# Side-chain changes in a nanobody modelled against a putative viral tail protein

The binder, a 120-residue nanobody, covered a patch of strands and loops on a putative tail protein from a viral metagenome, mostly near the N-terminus of the sequence shown, which may be a single domain. All structures and binding outcomes described here were computed, not measured.

Target: MKPGIYDFTIYQGAPFSKSIALKDADGNAVDLTGYNVRLQARESYGDSIKIIDWSSEGESPVLSIPTPGNGIINVSATPVITAGLDFEICLYDVEVYTEADADVLRILQGVVNLSKEVTI

Starting nanobody: DVQLVESGGGLVQPGGSLRLSCAASGDISGRNLMGWYRQAPGKQRELVATIDSDGSTYYADSVKGRFTISRDNAKNTVYLQMNSLRPEDTAVYYCNAGVFLGPRIALEYWGQGTLVTVSS

Predicted starting complex, target first:
């Protein structure tokens, strides 16, 4: 499966949300039972520093899979989270994965821009 | 982002007709799937009808022959013509859109809903 290509903008200090639907070849929802999801962004390919490192794991995750059987991934970053970002442009991808990365699928990739606040 | 605005809901007698509209604005210029779901009080949201940007349609069995979905791509507007309405068609009707980012991945959007009441 080739990942989708999608470039987007985060507005610093504003909430950021997206709902991503993953389908199979027949147009049916992909069952994500047993999967987690992560979004990582870096200023350049291979850079060891992750400017964005969001996932469905942890206590207050930015990503979620609310009903795995319907193939929906939610992204929900609060204004506090987006206010804490500091970059101009990054490369990103989104992956769904199972425990110990036994199965990893890149579903999206592209560029993320940060629109910084002028009024503070 | 995409905003979906429904209109055309209301109160109608059994056997009557209503036409729902859903206007989409924002970044919806590529291939997309638009449609209608409904949710009656105490029930799960269910699919009613869909129409692809190429004109392909799907109908739930419960509405086949009574409901017709159509679209005007120039206005990014989808219509649901509801004829021979029955009390069981009473629900909040939600517009839904999927904007494809690749063959198997889409961004999903929902409208706020419009109430249809079919009173005996």
């Amino acid at each position: 499966m080739k990942p989708g290509i999608y470039d987007f903008t985060i507005y610093q200090g504003a909430p950021f949300s997206k709902s991503i639907a993953l389908k199979d070849a027949d147009g049916n929802a992909v069952d994500l039972t047993g999967y987690n999801v992560r979004l990582q962004a870096r200023e350049s390919y291979g850079d060891s520093i992750k400017i964005i490192d969001w996932s469905s794991e942890g206590e207050s995750p930015v990503l979620s899979i609310p009903t795995p059987g319907n193939g929906i991934i939610n992204v929900s970053a609060t204004p506090v989270i987006t206010a804490g970002l500091d970059f101009e442009i990054c490369l990103y991808d989104v992956e769904v994965y199972t425990e110990a990365d036994a199965d990893v699928l890149r579903i999206l990739q592209g560029v993320v821009n940060l629109s910084k606040e002028v009024t503070i | 982002d995409v905003q979906l605005v429904e209109s055309g809901g209301g109160l109608v007698q059994p056997g009557g007709s209503l036409r729902l509209s859903c206007a989409a604005s924002g970044d919806i210029s590529g291939r997309n799937l638009m449609g209608w779901y409904r949710q009656a009080p105490g029930k799960q949201r269910e699919l009613v009808a869909t129409i692809d940007s190429d004109g392909s349609t799907y109908y739930a069995d419960s509405v086949k022959g009574r409901f017709t979905i159509s679209r005007d791509n120039a206005k990014n507007t989808v219509y649901l013509q509801m004829n021979s309405l029955r009390p069981e068609d009473t629900a909040v009707y939600y517009c839904n859109a999927g904007v494809f980012l690749g063959p198997r991945i889409a961004l999903e959007y929902w409208g706020q809903g419009t109430l249809v009441t079919v009173s005996s």

Residues are numbered sequentially along each chain, without an antibody numbering scheme. In the starting model, the binder's CDR3 lay along a target strand, with Arg104, Ala106 and Glu108 making backbone hydrogen bonds to target Lys23, Ala21 and Ser19, respectively. Binder Leu101, Ile105 and Leu107 rested on a largely hydrophobic patch formed by target Tyr6, Ile20, Ile107 and Leu108, and framework Asp1 made a salt bridge with target Lys18. Each candidate was made from, and compared with, the best design so far, called the parent.

## Y109P

In mutant Y109P, predicted target binding was greatly diminished. Binder Tyr109, in CDR3, had only grazed target Lys18, yet with proline the complex could not be modelled reliably. Proline restricts the backbone and lacks an amide hydrogen, so it may have distorted the adjacent strand pairing.

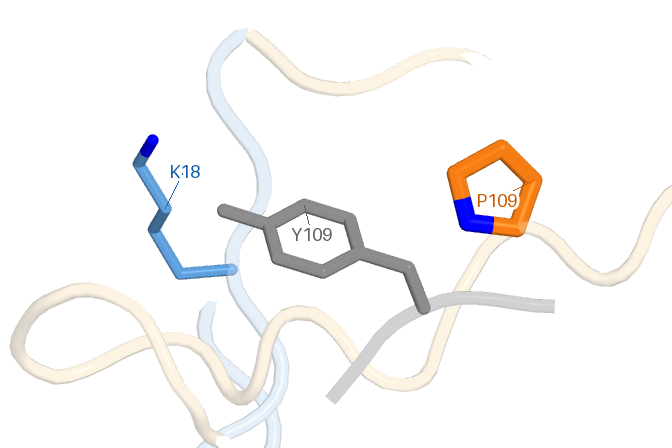
Y109P overlaid on the parent's pose near target Lys18, with the old side chain in gray, the new one in orange and target residues in blue. Throughout, dashed lines are the polar contacts of just the one model drawn; the text counts only contacts that most of the models share.

## Y58N

With Y58N, affinity for the target was predicted to increase. Neither tyrosine nor asparagine at this CDR2 position touched the target consistently, so the contacts did not explain the gain. The change was carried forward.

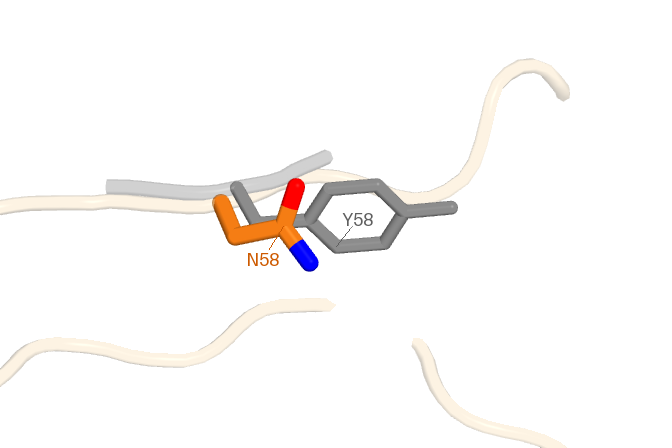
Y58N, with no target residue close enough to be drawn.

## R104Y

The R104Y variant was expected to bind about as well as the parent, which was retained. Like arginine, tyrosine at this CDR3 position lay against target Met1, Lys23, Asp24 and Ala25 and kept the backbone hydrogen bond to Lys23. The positive charge therefore appeared dispensable.

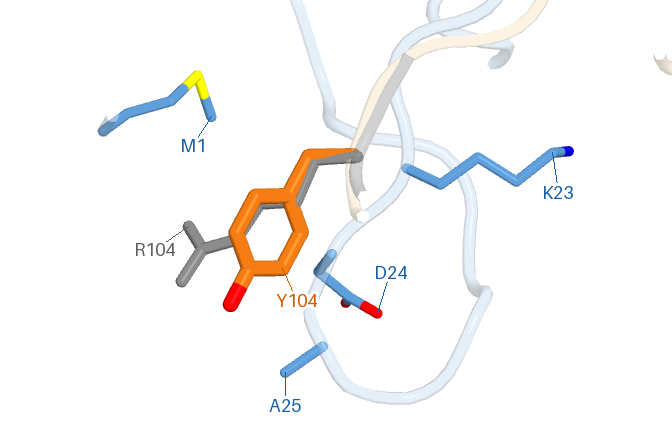
R104Y beside target Met1, Lys23, Asp24 and Ala25.

## G102T, I105V and E108N

For the G102T, I105V and E108N variant, the modelled interface bound better. Within CDR3, Thr102 brushed target Lys2, Pro3 and Gly4, where glycine had made no steady contact. Binder Val105 sat against target Leu22 and Leu108, whereas isoleucine had met Ile20, Ile107 and Leu108. Binder Asn108 kept the backbone bond to target Ser19 and added packing and a further hydrogen bond there, as suits an amide beside a hydroxyl.

Elsewhere, binder Asp1 gained a hydrogen bond to target Tyr6, and binder Leu101 reached target Gly4. No single change could be credited, and all three were carried forward.

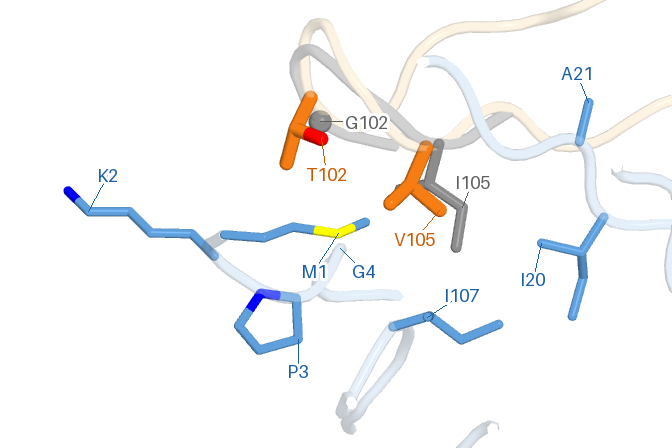
I105V and G102T among target residues including Lys2, Pro3, Gly4, Ile20 and Ile107.

## S29G

Mutant S29G left predicted binding essentially unchanged and was not adopted. This CDR1 position made no steady target contact as either serine or glycine.

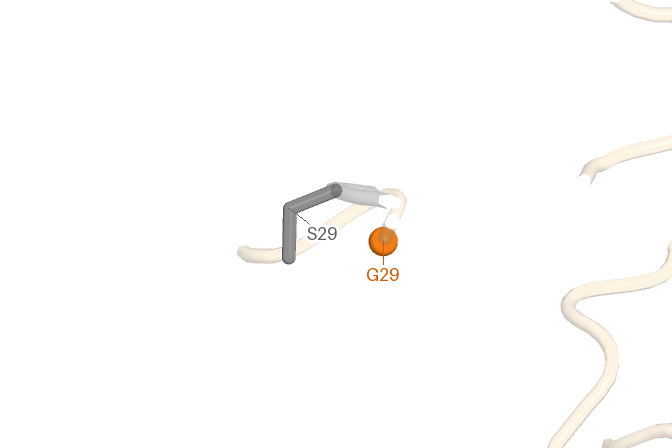
S29G, with no target residue near enough to be shown.

## T102Y

With T102Y, affinity was predicted to fall sharply. Binder Thr102 had lightly touched target Lys2, Pro3 and Gly4, whereas the tyrosine variant gave no dependable pose. The ring may have been too bulky for the space beside this target loop.

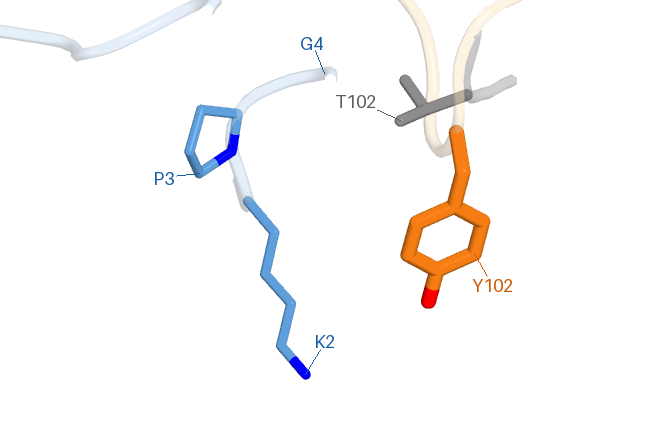
T102Y next to target Lys2, Pro3 and Gly4.

## I28L, F100W and R104F

The I28L, F100W and R104F variant was expected to bind less avidly than the parent. Binder position 28, in CDR1, still had no steady target contact, and Trp100, in CDR3, only skimmed target Lys23, as phenylalanine had. Binder Phe104 kept the backbone bond to that lysine but no longer packed against it. Binder Val105 gained contact with target Ile107, while Leu101 lost target Gly4. The decline could not be assigned to one change.

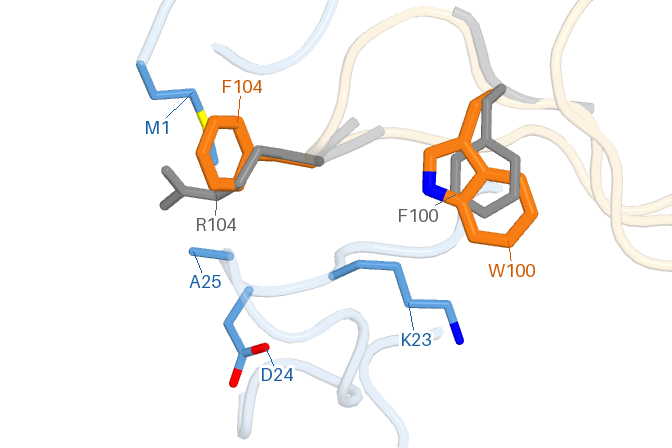
R104F and F100W with target Met1, Lys23, Asp24 and Ala25.

## Y109F

For the Y109F variant, the modelled interface bound no differently, and the parent was kept. Either ring made only marginal contact with target Tyr6, suggesting that the binder's hydroxyl contributed little. A new backbone hydrogen bond between binder Asp1 and target Tyr6, and packing of binder Leu107 on target Ile20, brought no evident benefit.

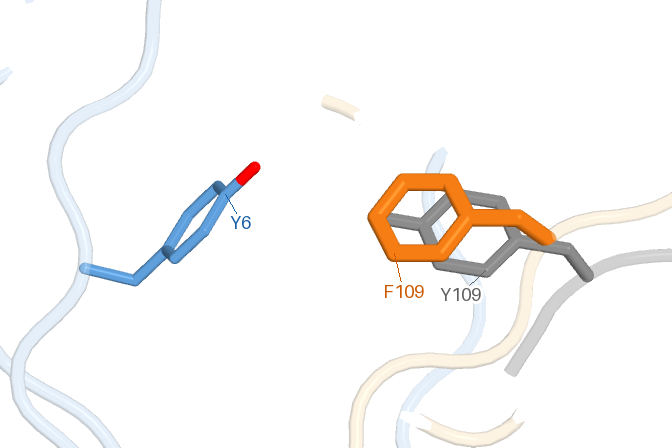
Y109F near target Tyr6.

## L101Q, A106Y and L107W

In the mutant combining L101Q, A106Y and L107W, predicted binding was severely reduced. In the parent's CDR3, Leu101 had rested on target Gly4, Ala106 had paired with the backbone of target Ala21, and Leu107 had lain against target Tyr6. The candidate had no reliable pose. Added polarity at 101 or crowding by the large rings could have been responsible.

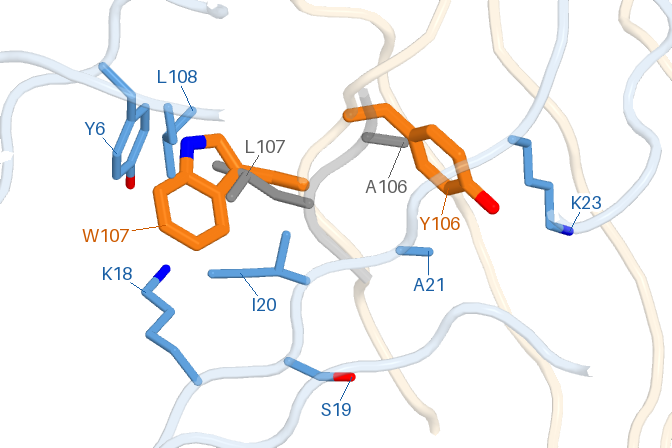
L107W and A106Y with target residues including Tyr6, Ser19, Ile20 and Ala21.

## L101G, R104N and L107K

With L101G, R104N and L107K, affinity was predicted to decrease steeply. The changes removed the binder leucines that met target Gly4 and Tyr6 and shortened the side chain lying across target Met1 and Lys23 to Ala25. No convincing complex emerged. Loss of hydrophobic packing was a plausible cause, although the changes were not separated.

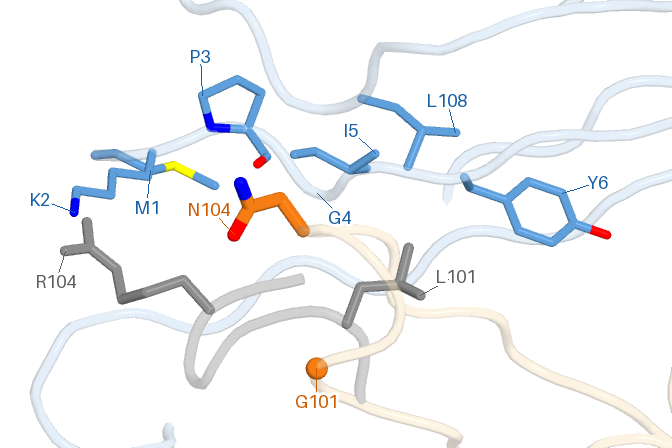
R104N and L101G overlaid on the parent's pose, near target Met1 to Tyr6 and Leu108.

## R104E, V105S and L107N

The R104E, V105S and L107N variant was expected to bind far less avidly than the parent. Its position on the target was uncertain. Polar groups replaced the binder's hydrophobic contacts with target Leu22, Leu108 and Tyr6, and a negative charge was introduced where binder Arg104 had touched target Asp24. Either effect might have contributed.

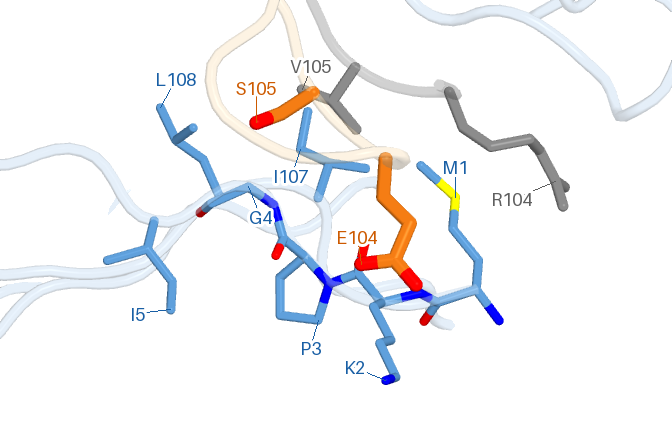
R104E and V105S overlaid on the parent's pose, near target Met1 to Ile5, Ile107 and Leu108.

## L101A

For the L101A variant, the modelled interface bound much worse. Alanine still touched target Gly4, and binder Tyr109 gained a hydrogen bond to target Tyr6, but binder Val105 lost contact with target Leu22. Leucine's larger hydrophobic side chain probably helped seat the loop, which would also fit the poor predictions for candidates carrying glutamine or glycine here.

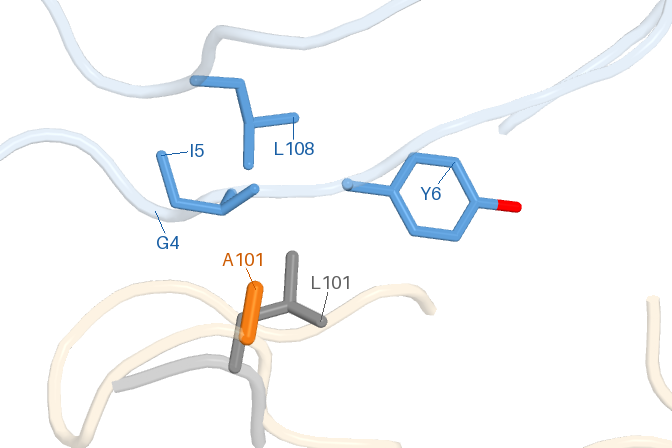
L101A with target Gly4, Ile5, Tyr6 and Leu108.

## R104H

In mutant R104H, predicted binding was preserved, and the parent was retained. Histidine kept the contacts with target Met1, Asp24 and Ala25 and the backbone bond to Lys23, trading packing on that lysine for another hydrogen bond to its backbone. Binder Val105 also reached target Ile107. As with tyrosine, arginine's charge seemed unnecessary.

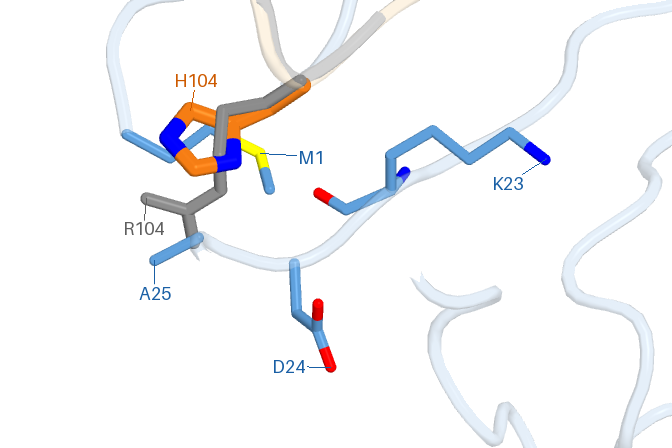
R104H beside target Met1, Lys23, Asp24 and Ala25.

## T102L

With T102L, affinity was predicted to drop markedly. The light contact of binder Thr102 with target Lys2, Pro3 and Gly4 gave way to a complex that could not be placed with confidence. Together with the tyrosine result, this suggested limited room, whether the side chain was aromatic or aliphatic.

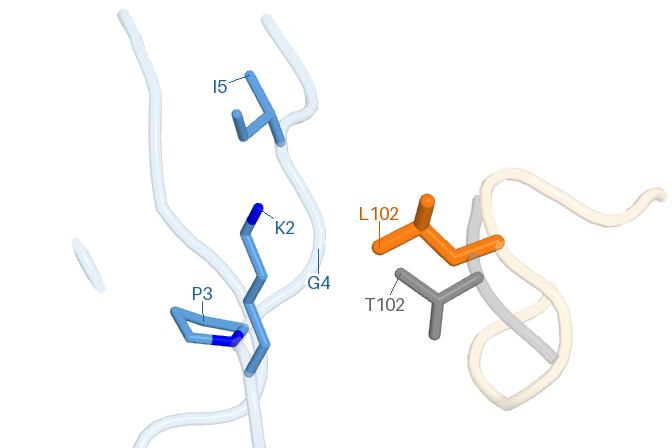
T102L next to target Lys2, Pro3, Gly4 and Ile5.

## F100Y, N108W and Y109T

The F100Y, N108W and Y109T variant was expected to bind much more weakly than the parent. Binder Tyr100 lost phenylalanine's faint contact with target Lys23. Binder Trp108 kept the backbone bond to target Ser19 and packed on Ser19 and Ala21, but lacked asparagine's additional hydrogen bond. Binder Thr109 bonded to target Lys18 instead of grazing Tyr6.

The binder's N-terminus also gained contacts, Asp1 with target Phe8 and Thr9, and Val2 with target Tyr6. New contacts thus did not ensure a better prediction, and the responsible change remained unidentified.

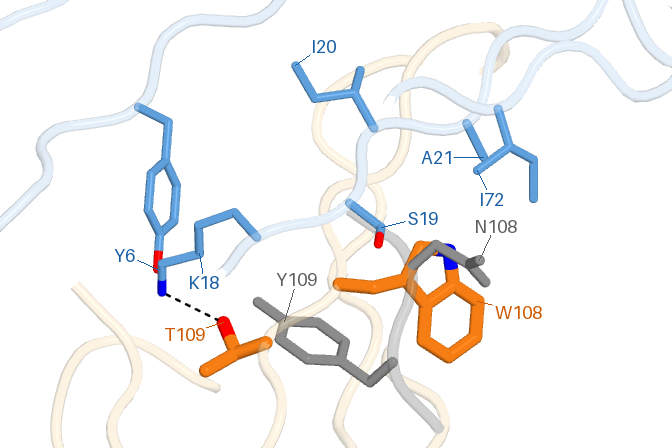
N108W and Y109T with target residues including Tyr6, Lys18, Ser19 and Ala21.

## T102R

For the T102R variant, the modelled interface bound far worse. Where binder threonine had fitted beside target Lys2, Pro3 and Gly4, arginine yielded no trustworthy pose. Excess size was the simplest explanation shared with tyrosine and leucine.

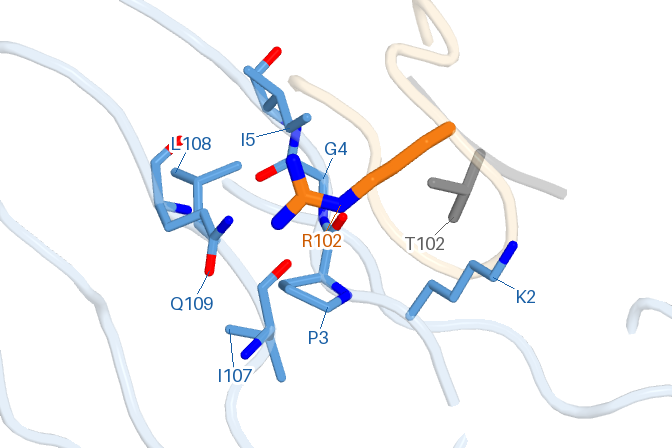
T102R overlaid on the parent's pose, near target Lys2 to Ile5 and Ile107 to Gln109.

## G98L

In mutant G98L, predicted binding was greatly enhanced. Glycine at this CDR3 position had made no steady target contact, whereas leucine packed against target Ala21. Binder Phe100 now settled on target Lys23, and Val105 on target Ile107. Leucine probably covered the exposed methyl group of Ala21 and may also have steadied the loop. The change was carried forward.

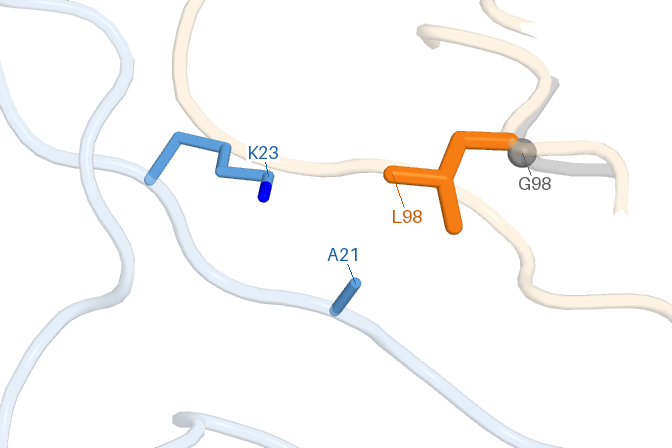
G98L with target Ala21 and Lys23.

## L98R

With L98R, affinity was predicted to decrease substantially. Arginine still reached target Ala21, but binder Val105 lost target Ile107. Touching Ala21 was apparently insufficient, and a positive charge may have been poorly suited to a nonpolar spot near target Lys23.

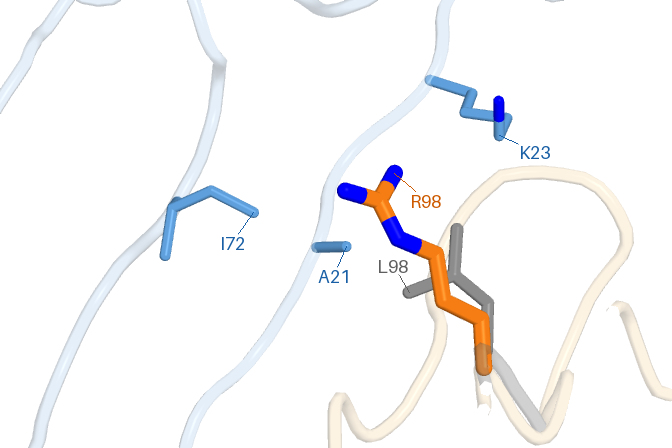
L98R with target Ala21, Lys23 and Ile72.

## A106G

The A106G variant was expected to bind less avidly than the parent. The backbone bond to target Ala21 survived, but binder Phe100 and Val105 lost their packing on target Lys23 and Ile107, respectively. Glycine's flexibility may have loosened the loop.

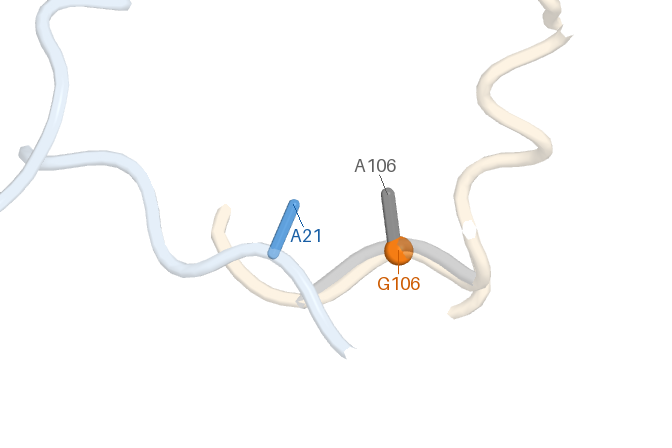
A106G opposite target Ala21.

## The resulting design and the target's preferences

The best design carried Y58N, G98L, G102T, I105V and E108N. It had a confidently modelled interface and was predicted to bind far better than the starting nanobody.

Final nanobody: DVQLVESGGGLVQPGGSLRLSCAASGDISGRNLMGWYRQAPGKQRELVATIDSDGSTNYADSVKGRFTISRDNAKNTVYLQMNSLRPEDTAVYYCNALVFLTPRVALNYWGQGTLVTVSS

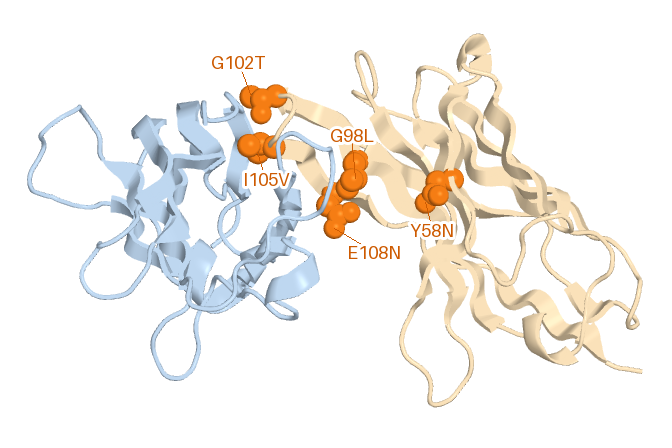
The final complex, with the target in pale blue, the binder in pale orange and side chains that differ from the start as orange spheres.

The predictions favored a CDR3 paired through the backbone of positions 104, 106 and 108 with target Lys23, Ala21 and Ser19, and supported by hydrophobic side chains. Leu98 on target Ala21 and Leu101 on target Gly4 and Tyr6 had the clearest support from single changes. The best model also placed binder Val105 on target Leu22, Ile107 and Leu108, Leu107 on Tyr6, and Phe100 on Lys23. Polar contacts came from binder Asn108 to target Ser19 and from Asp1 to target Tyr6 and Lys18. These latter side chains were not tested individually.

The models preferred a small residue such as threonine at binder position 102, alanine over glycine at 106 and, for reasons unexplained, asparagine over tyrosine at 58. They accepted arginine, tyrosine or histidine at 104 and tyrosine or phenylalanine at 109. They disfavored arginine at 98, alanine at 101, larger side chains at 102, proline at 109, and combinations that replaced the loop's hydrophobic residues with polar ones.